User: The target is a bacterial four helix bundle protein.

Target sequence: MEAAVTSIDQNIAEGKGRQYRKEFIQFLYIAEGSLFEVLTLTKIFMRRRLLKEQEAAEIRKKAEVIDRKLHGLINSLRNRSKN

Starting binder: SIEKQFKFLLKLFPNDKEIQKILKKYQKKIKKTKDPEKKIKLALKGIIKIMKILKKNGNENFLYVVAGFIAIILKETPDEKLMPKYFKKIYKIL

Computed backbone of the complex, before any changes:
Amino acid sequence: MEAAVTSIDQNIAEGKGRQYRKEFIQFLYIAEGSLFEVLTLTKIFMRRRLLKEQEAAEIRKKAEVIDRKLHGLINSLRNRSKN
Amino acid sequence: SIEKQFKFLLKLFPNDKEIQKILKKYQKKIKKTKDPEKKIKLALKGIIKIMKILKKNGNENFLYVVAGFIAIILKETPDEKLMPKYFKKIYKIL
Repeated sequence: MEAAVTSIDQNIAEGKGRQYRKEFIQFLYIAEGSLFEVLTLTKIFMRRRLLKEQEAAEIRKKAEVIDRKLHGLINSLRNRSKN
Repeated sequence: SIEKQFKFLLKLFPNDKEIQKILKKYQKKIKKTKDPEKKIKLALKGIIKIMKILKKNGNENFLYVVAGFIAIILKETPDEKLMPKYFKKIYKIL
């Protein structure tokens, strides 16, 4: 996680600084919330036979991994911005 | 909005010329398009291309961040015909 945070800081902070870091964190919160809505839609897609049960289970598993990664990234970026 | 997401994506990869070229190409196409469904298709197509580059280069943390942006774009349209198709595509990349 620290290596990934450093890489993100290098990609964001070149010429832009602390304000873009705050905007990026806000965007990550929005993305996390939208991800939960996607999980709700997966159940609807199964009922309408737009997704097979196995496909929906795999999407849910991947979404849970993404959520944990986003949450950890948000926390790491917030802690580093306290400098 | 889709335009706002692309502006953030451009800021996220300021030094990646390949990703910058793709984002600017699709941003231009989206600006010219009036049909909201076509805008969403173009946005998702561009983001999926970026995800493939990030996967190939081993940039997993950025891959997960970009996947989150897809969720935001899909939320802006409740077109249930498009969502299952793009969920499957995103899953295959991850």

Reply: All structures and binding effects discussed here are computed, not measured.

User: Would K11A with Y64K make the binder hold the target any differently?

Reply: Yes, more weakly, by prediction, so the starting binder remains the template. Its Lys11 forms a salt bridge with target Glu23, and its Tyr64 lies against target Ile66 and Lys69. Lys64 might repel Lys69, but this candidate has no reliable pose, so the cause is uncertain.

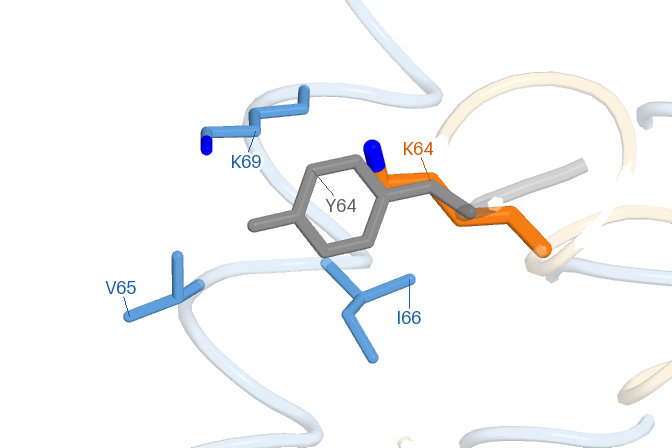
Y64K near target Val65, Ile66 and Lys69, with the old side chain gray, the new one orange and target residues blue. Here and below, any dashes link polar atoms that lie close in one sampled model; only those that persist from model to model count as bonds in the text.

User: I'm worried F87L and Y91F might wreck binding. Should I be?

Reply: No, they should enhance it, and this candidate becomes the template. The pose shifts, with binder Leu87 keeping the phenylalanine's contacts to target Val38 and Phe45. Binder Phe91 retains target Ile59 and Lys62, adding Ala63 and a backbone hydrogen bond with Lys62. Shedding the hydroxyl may suit this largely nonpolar patch.

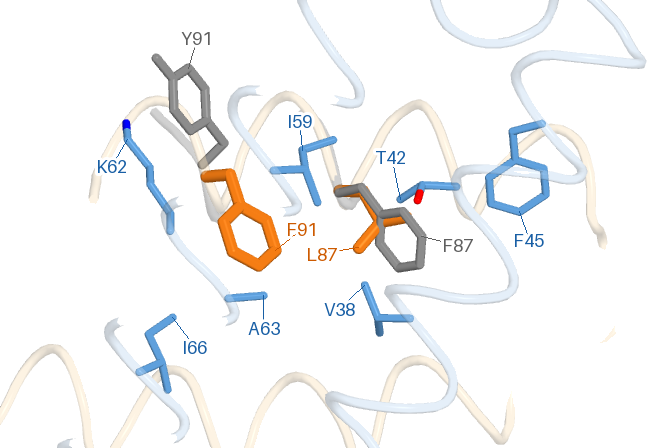
Y91F and F87L near target Val38, Phe45, Ile59, Lys62 and Ala63.

User: What happens to affinity with V65M and F91W?

Reply: Predicted affinity falls, so the template stands. Binder Met65 rests on target Phe24 and Leu28, which valine only grazes, and Trp91 keeps the phenylalanine's partners. Binder Gln5 loses target Phe27, but the contacts don't clearly explain the decline.

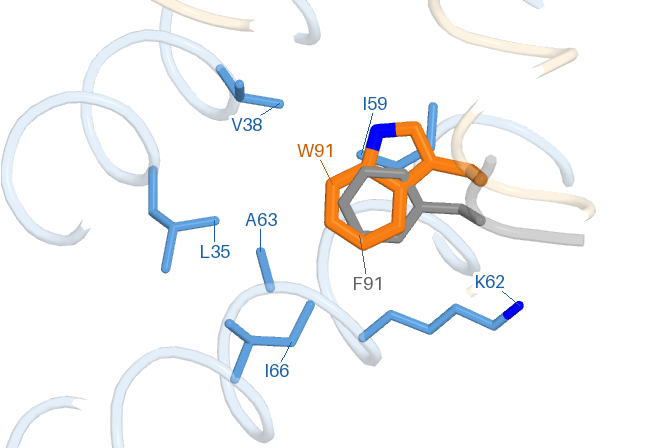
F91W near target Ile59, Lys62 and Ala63.

User: Would A71V and F91L bind differently from the template?

Reply: No, essentially no differently in the prediction, and neither is kept. Binder Val71 extends beyond target Ser34 to Leu35 and Val38. Binder Leu91 trades target Ala63 for Glu58 and loses the backbone hydrogen bond, so gains and losses may cancel.

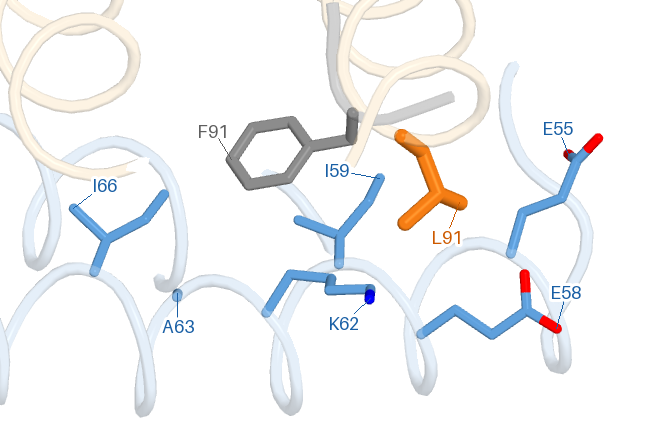
F91L near target Glu58, Ile59, Lys62 and Ala63.

User: Should I worry about Y64G, I72S and P84L?

Reply: No, predicted binding barely moves, and the template stays. Binder Gly64 gives up most of the tyrosine's packing, and Ser72 only brushes the target where isoleucine meets Ile30 and Ala31. Binder Leu84 matches proline's contacts with target Phe45, Leu50 and Leu51. The lost packing appears dispensable or offset elsewhere.

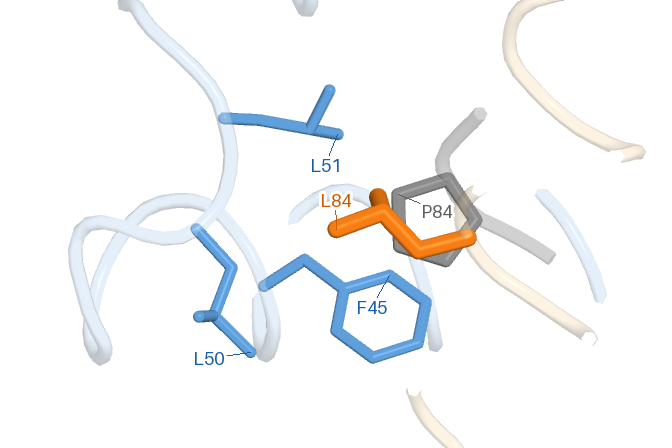
P84L near target Phe45, Leu50 and Leu51.

User: How does affinity respond to E80D, P84M and L94A?

Reply: It holds steady in the prediction, so these are set aside. Binder Asp80 preserves the salt bridge to target Arg48, suggesting either acid serves. Binder Met84 keeps target Phe45 and Leu51 but loses Leu50, while Ala94 scarcely reaches target Ile66, the leucine's partner.

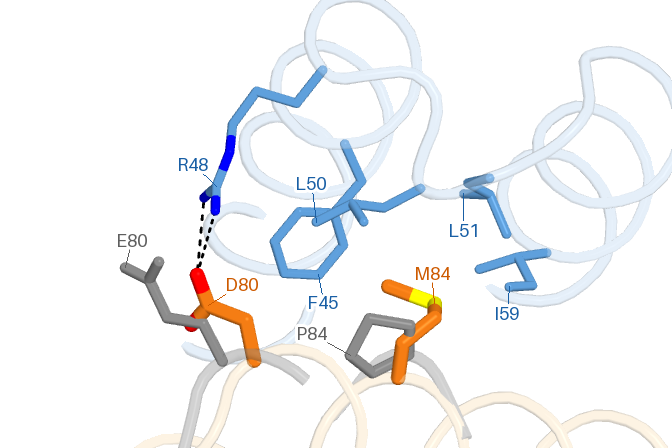
P84M and E80D near target Phe45, Arg48, Leu50 and Leu51.

User: Would Q5M with K11E change binding?

Reply: Yes, it is predicted to strengthen, making this the template. The pose shifts, and binder Met5 meets target Phe27 as glutamine does, perhaps with a better nonpolar match. Binder Lys11, which in the outgoing template touches target Tyr20 and Asn11, gives way to a glutamate hydrogen-bonded to target Ser7 and Asn11.

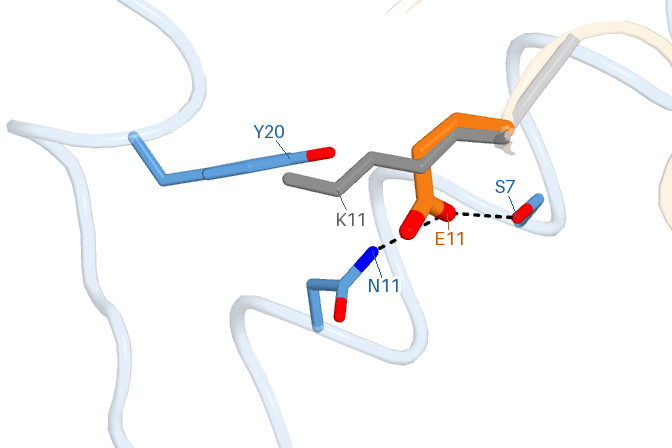
K11E near target Ser7, Asn11 and Tyr20, with the old binder overlaid on the new pose.

User: Could K75V and L94V damage binding?

Reply: No, they should improve it, and both join the template. Binder Val75 gives up the salt bridge to target Glu37, but still touches that residue and Ser34, and adds Leu41. Binder Val94 trades a backbone hydrogen bond with target Lys62 for packing on Ile66. The new hydrophobic contacts may help, as may a new salt bridge between binder Glu11 and target Lys16.

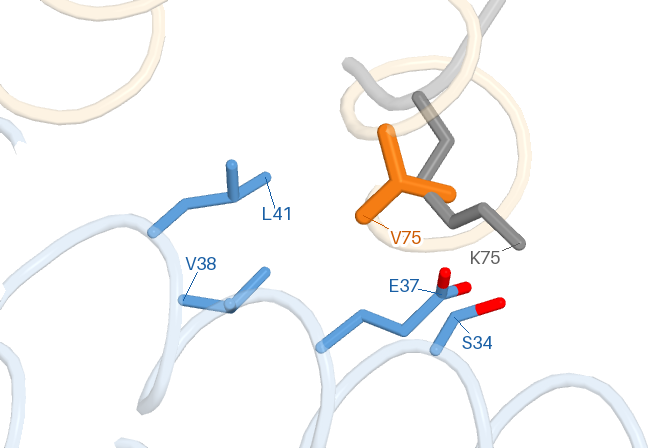
K75V near target Ser34, Glu37 and Leu41.

User: What do A67G, L74E and E80R do to affinity?

Reply: Predicted affinity falls sharply, and the template stands. The pose shifts, and binder Gly67 loses alanine's contact with target Ile66. Binder Glu74, replacing a leucine that skims target Val38, hydrogen-bonds to target Ser34 but sits close to the like-charged Glu37. Binder Arg80 forfeits the salt bridge to target Arg48. Either charge mismatch could contribute.

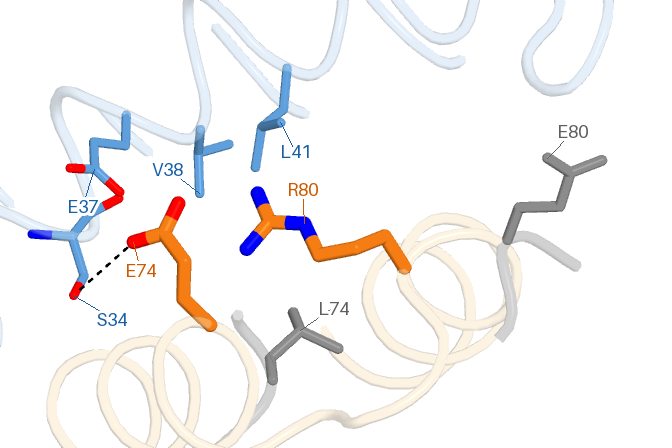
L74E and E80R with target Ser34, Glu37, Val38 and Leu41, and the old binder overlaid on the new pose.

User: Would K4H and F8L bind any differently?

Reply: Yes, far more weakly by prediction, so both are dropped. Binder Phe8 spans target Tyr20, Glu23, Phe24 and Phe27, whereas Leu8 reaches only Phe27. In the shifted pose, binder His4 and Met5 both lack the template's contacts with that ring. The first helix seems to lose its grip on the aromatic patch.

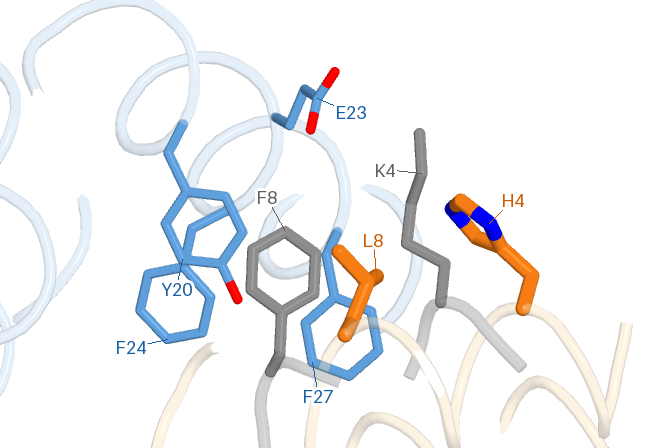
F8L and K4H near target Tyr20, Glu23, Phe24 and Phe27.

User: Should G68T and M83Q concern me?

Reply: Yes, binding is predicted to worsen greatly, so the template stays. Binder Gly68 lies lightly against target Ala31, Ile66 and Leu70, and threonine, which presses on Leu70, may crowd that space. Binder Gln83 keeps target Phe45 but loses methionine's contact with Leu41, putting a polar group on a greasy surface. Either could be responsible.

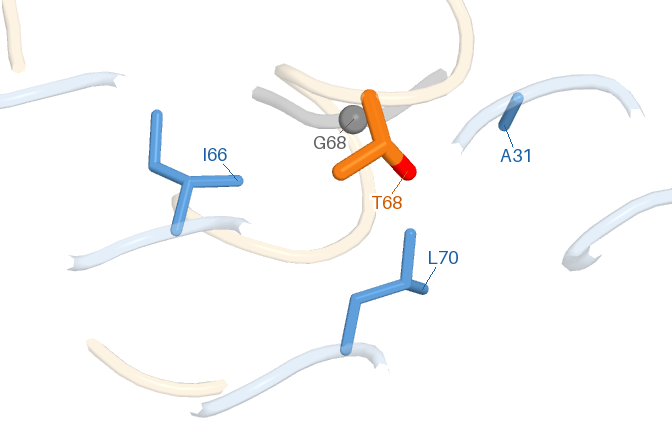
G68T near target Ala31, Ile66 and Leu70.

User: What happens to affinity with I50V, N61D and P84A?

Reply: Predicted affinity rises, and all three enter the template. Binder position 50 has no lasting target contact either way. Binder Asp61 keeps asparagine's hydrogen bond to the backbone of target Met1 and adds Ala4; its charge may suit the start of that helix. Binder Ala84 retains target Phe45 and Leu50, and alanine generally favors helices. Their separate effects are unresolved.

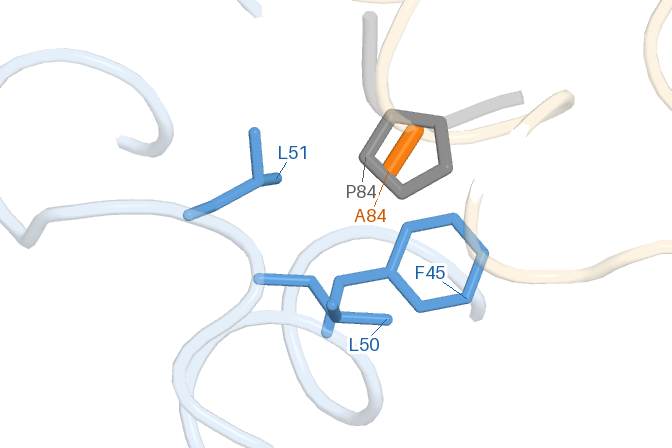
P84A near target Phe45, Leu50 and Leu51.

User: Would F8V with P14S alter binding?

Reply: Yes, the prediction is for stronger binding, and this becomes the template. Binder Val8 gives up target Glu23 and Phe24 but keeps Tyr20 and Phe27, and both it and binder Leu12 gain backbone hydrogen bonds with Tyr20. Binder Ser14 hydrogen-bonds to target Lys16, where proline merely grazes target Asn11. A large ring at position 8 thus looks unnecessary, and the K4H/F8L result may reflect its other substitution or its shifted pose.

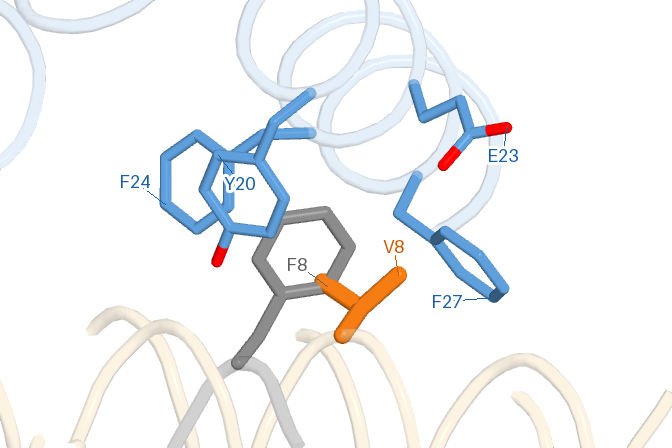
F8V near target Tyr20, Glu23, Phe24 and Phe27.

User: Might F62G and E76Q harm binding?

Reply: No, they seem to leave predicted binding alone, and neither is kept. Binder Gly62 nearly loses the phenylalanine's contact with target Ile8, which suggests that contact matters little. Binder position 76 makes no stable target contact with either residue.

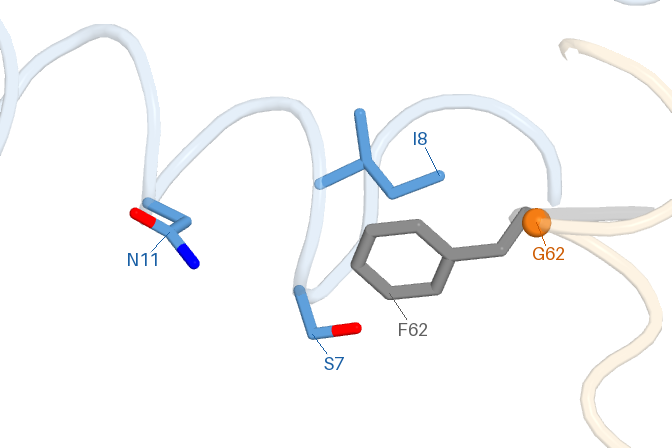
F62G near target Ser7, Ile8 and Asn11.

User: Where does affinity go with D61L and F62V?

Reply: It drops steeply in the prediction, leaving the template in place. The pose shifts, and binder Val62 loses target Ile8. Binder Leu61 touches Ile8 but loses target Ala4 and the aspartate's hydrogen bond, which in this template goes to the backbone of target Val5. Since glycine is tolerated at 62, losing Asp61 is the likelier cause, though it is not isolated.

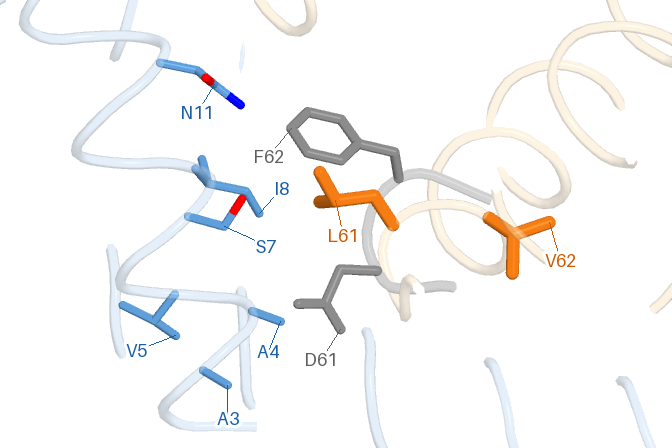
D61L and F62V near target Ala4, Val5 and Ile8.

User: Would P36F and Y64A bind differently from the template?

Reply: No, predicted binding is essentially the same, so the template stands. Binder position 36 has no steady contact before or after. Binder Ala64 keeps target Lys69 but loses target Val65 and Ile66, again suggesting the tyrosine is dispensable.

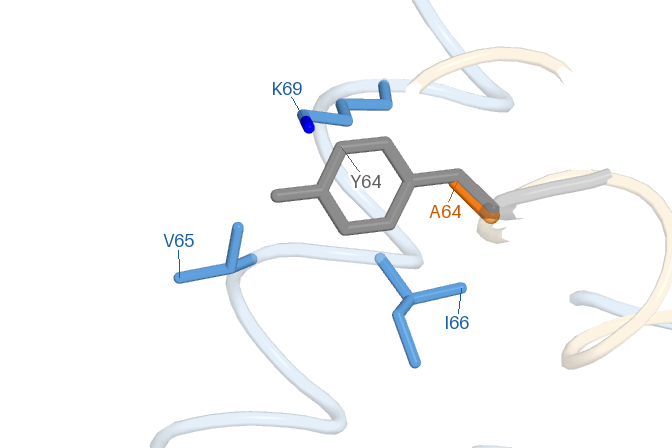
Y64A near target Val65, Ile66 and Lys69.

User: Which design comes out best, and what does this target want?

Reply: The best is the template formed by adding F8V and P14S. It has a confidently modelled interface and is predicted to bind far better than the start.

Final binder: SIEKMFKVLLELFSNDKEIQKILKKYQKKIKKTKDPEKKIKLALKGIIKVMKILKKNGNEDFLYVVAGFIAIILVETPDEKLMAKYLKKIFKIV

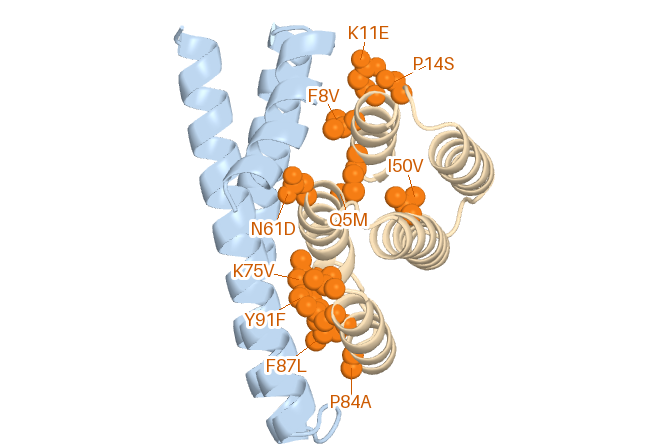
The final complex, with the target pale blue, the binder pale orange and side chains that differ from the start as orange spheres.

The predictions favor a broad hydrophobic face of mostly modest side chains, though substitutions come in groups and individual roles are inferred. Binder Lys4, Met5, Val8 and Leu12 cover target Tyr20, Phe24 and Phe27, helped by binder Val65 and Phe69. Binder Val75, Met83, Ala84 and Leu87 supply nonpolar packing across target Val38, Leu41, Phe45 and Leu50. Binder Phe91 and Val94 cover the stretch from target Ile59 to Ile66.

The favored polar anchors are binder Glu11 and Ser14 facing target Lys16, Asp61 bonding to the backbone near the target's start, and an acid at 80 facing target Arg48. Large rings at binder 8, 62 and 64 appear optional.

The predictions argue against like charges beside target Glu37 or Arg48, a nonpolar residue at binder 61, added bulk at 68, a polar residue at 83, enlarging 65 and 91 together, and loosening the first helix from target Phe27.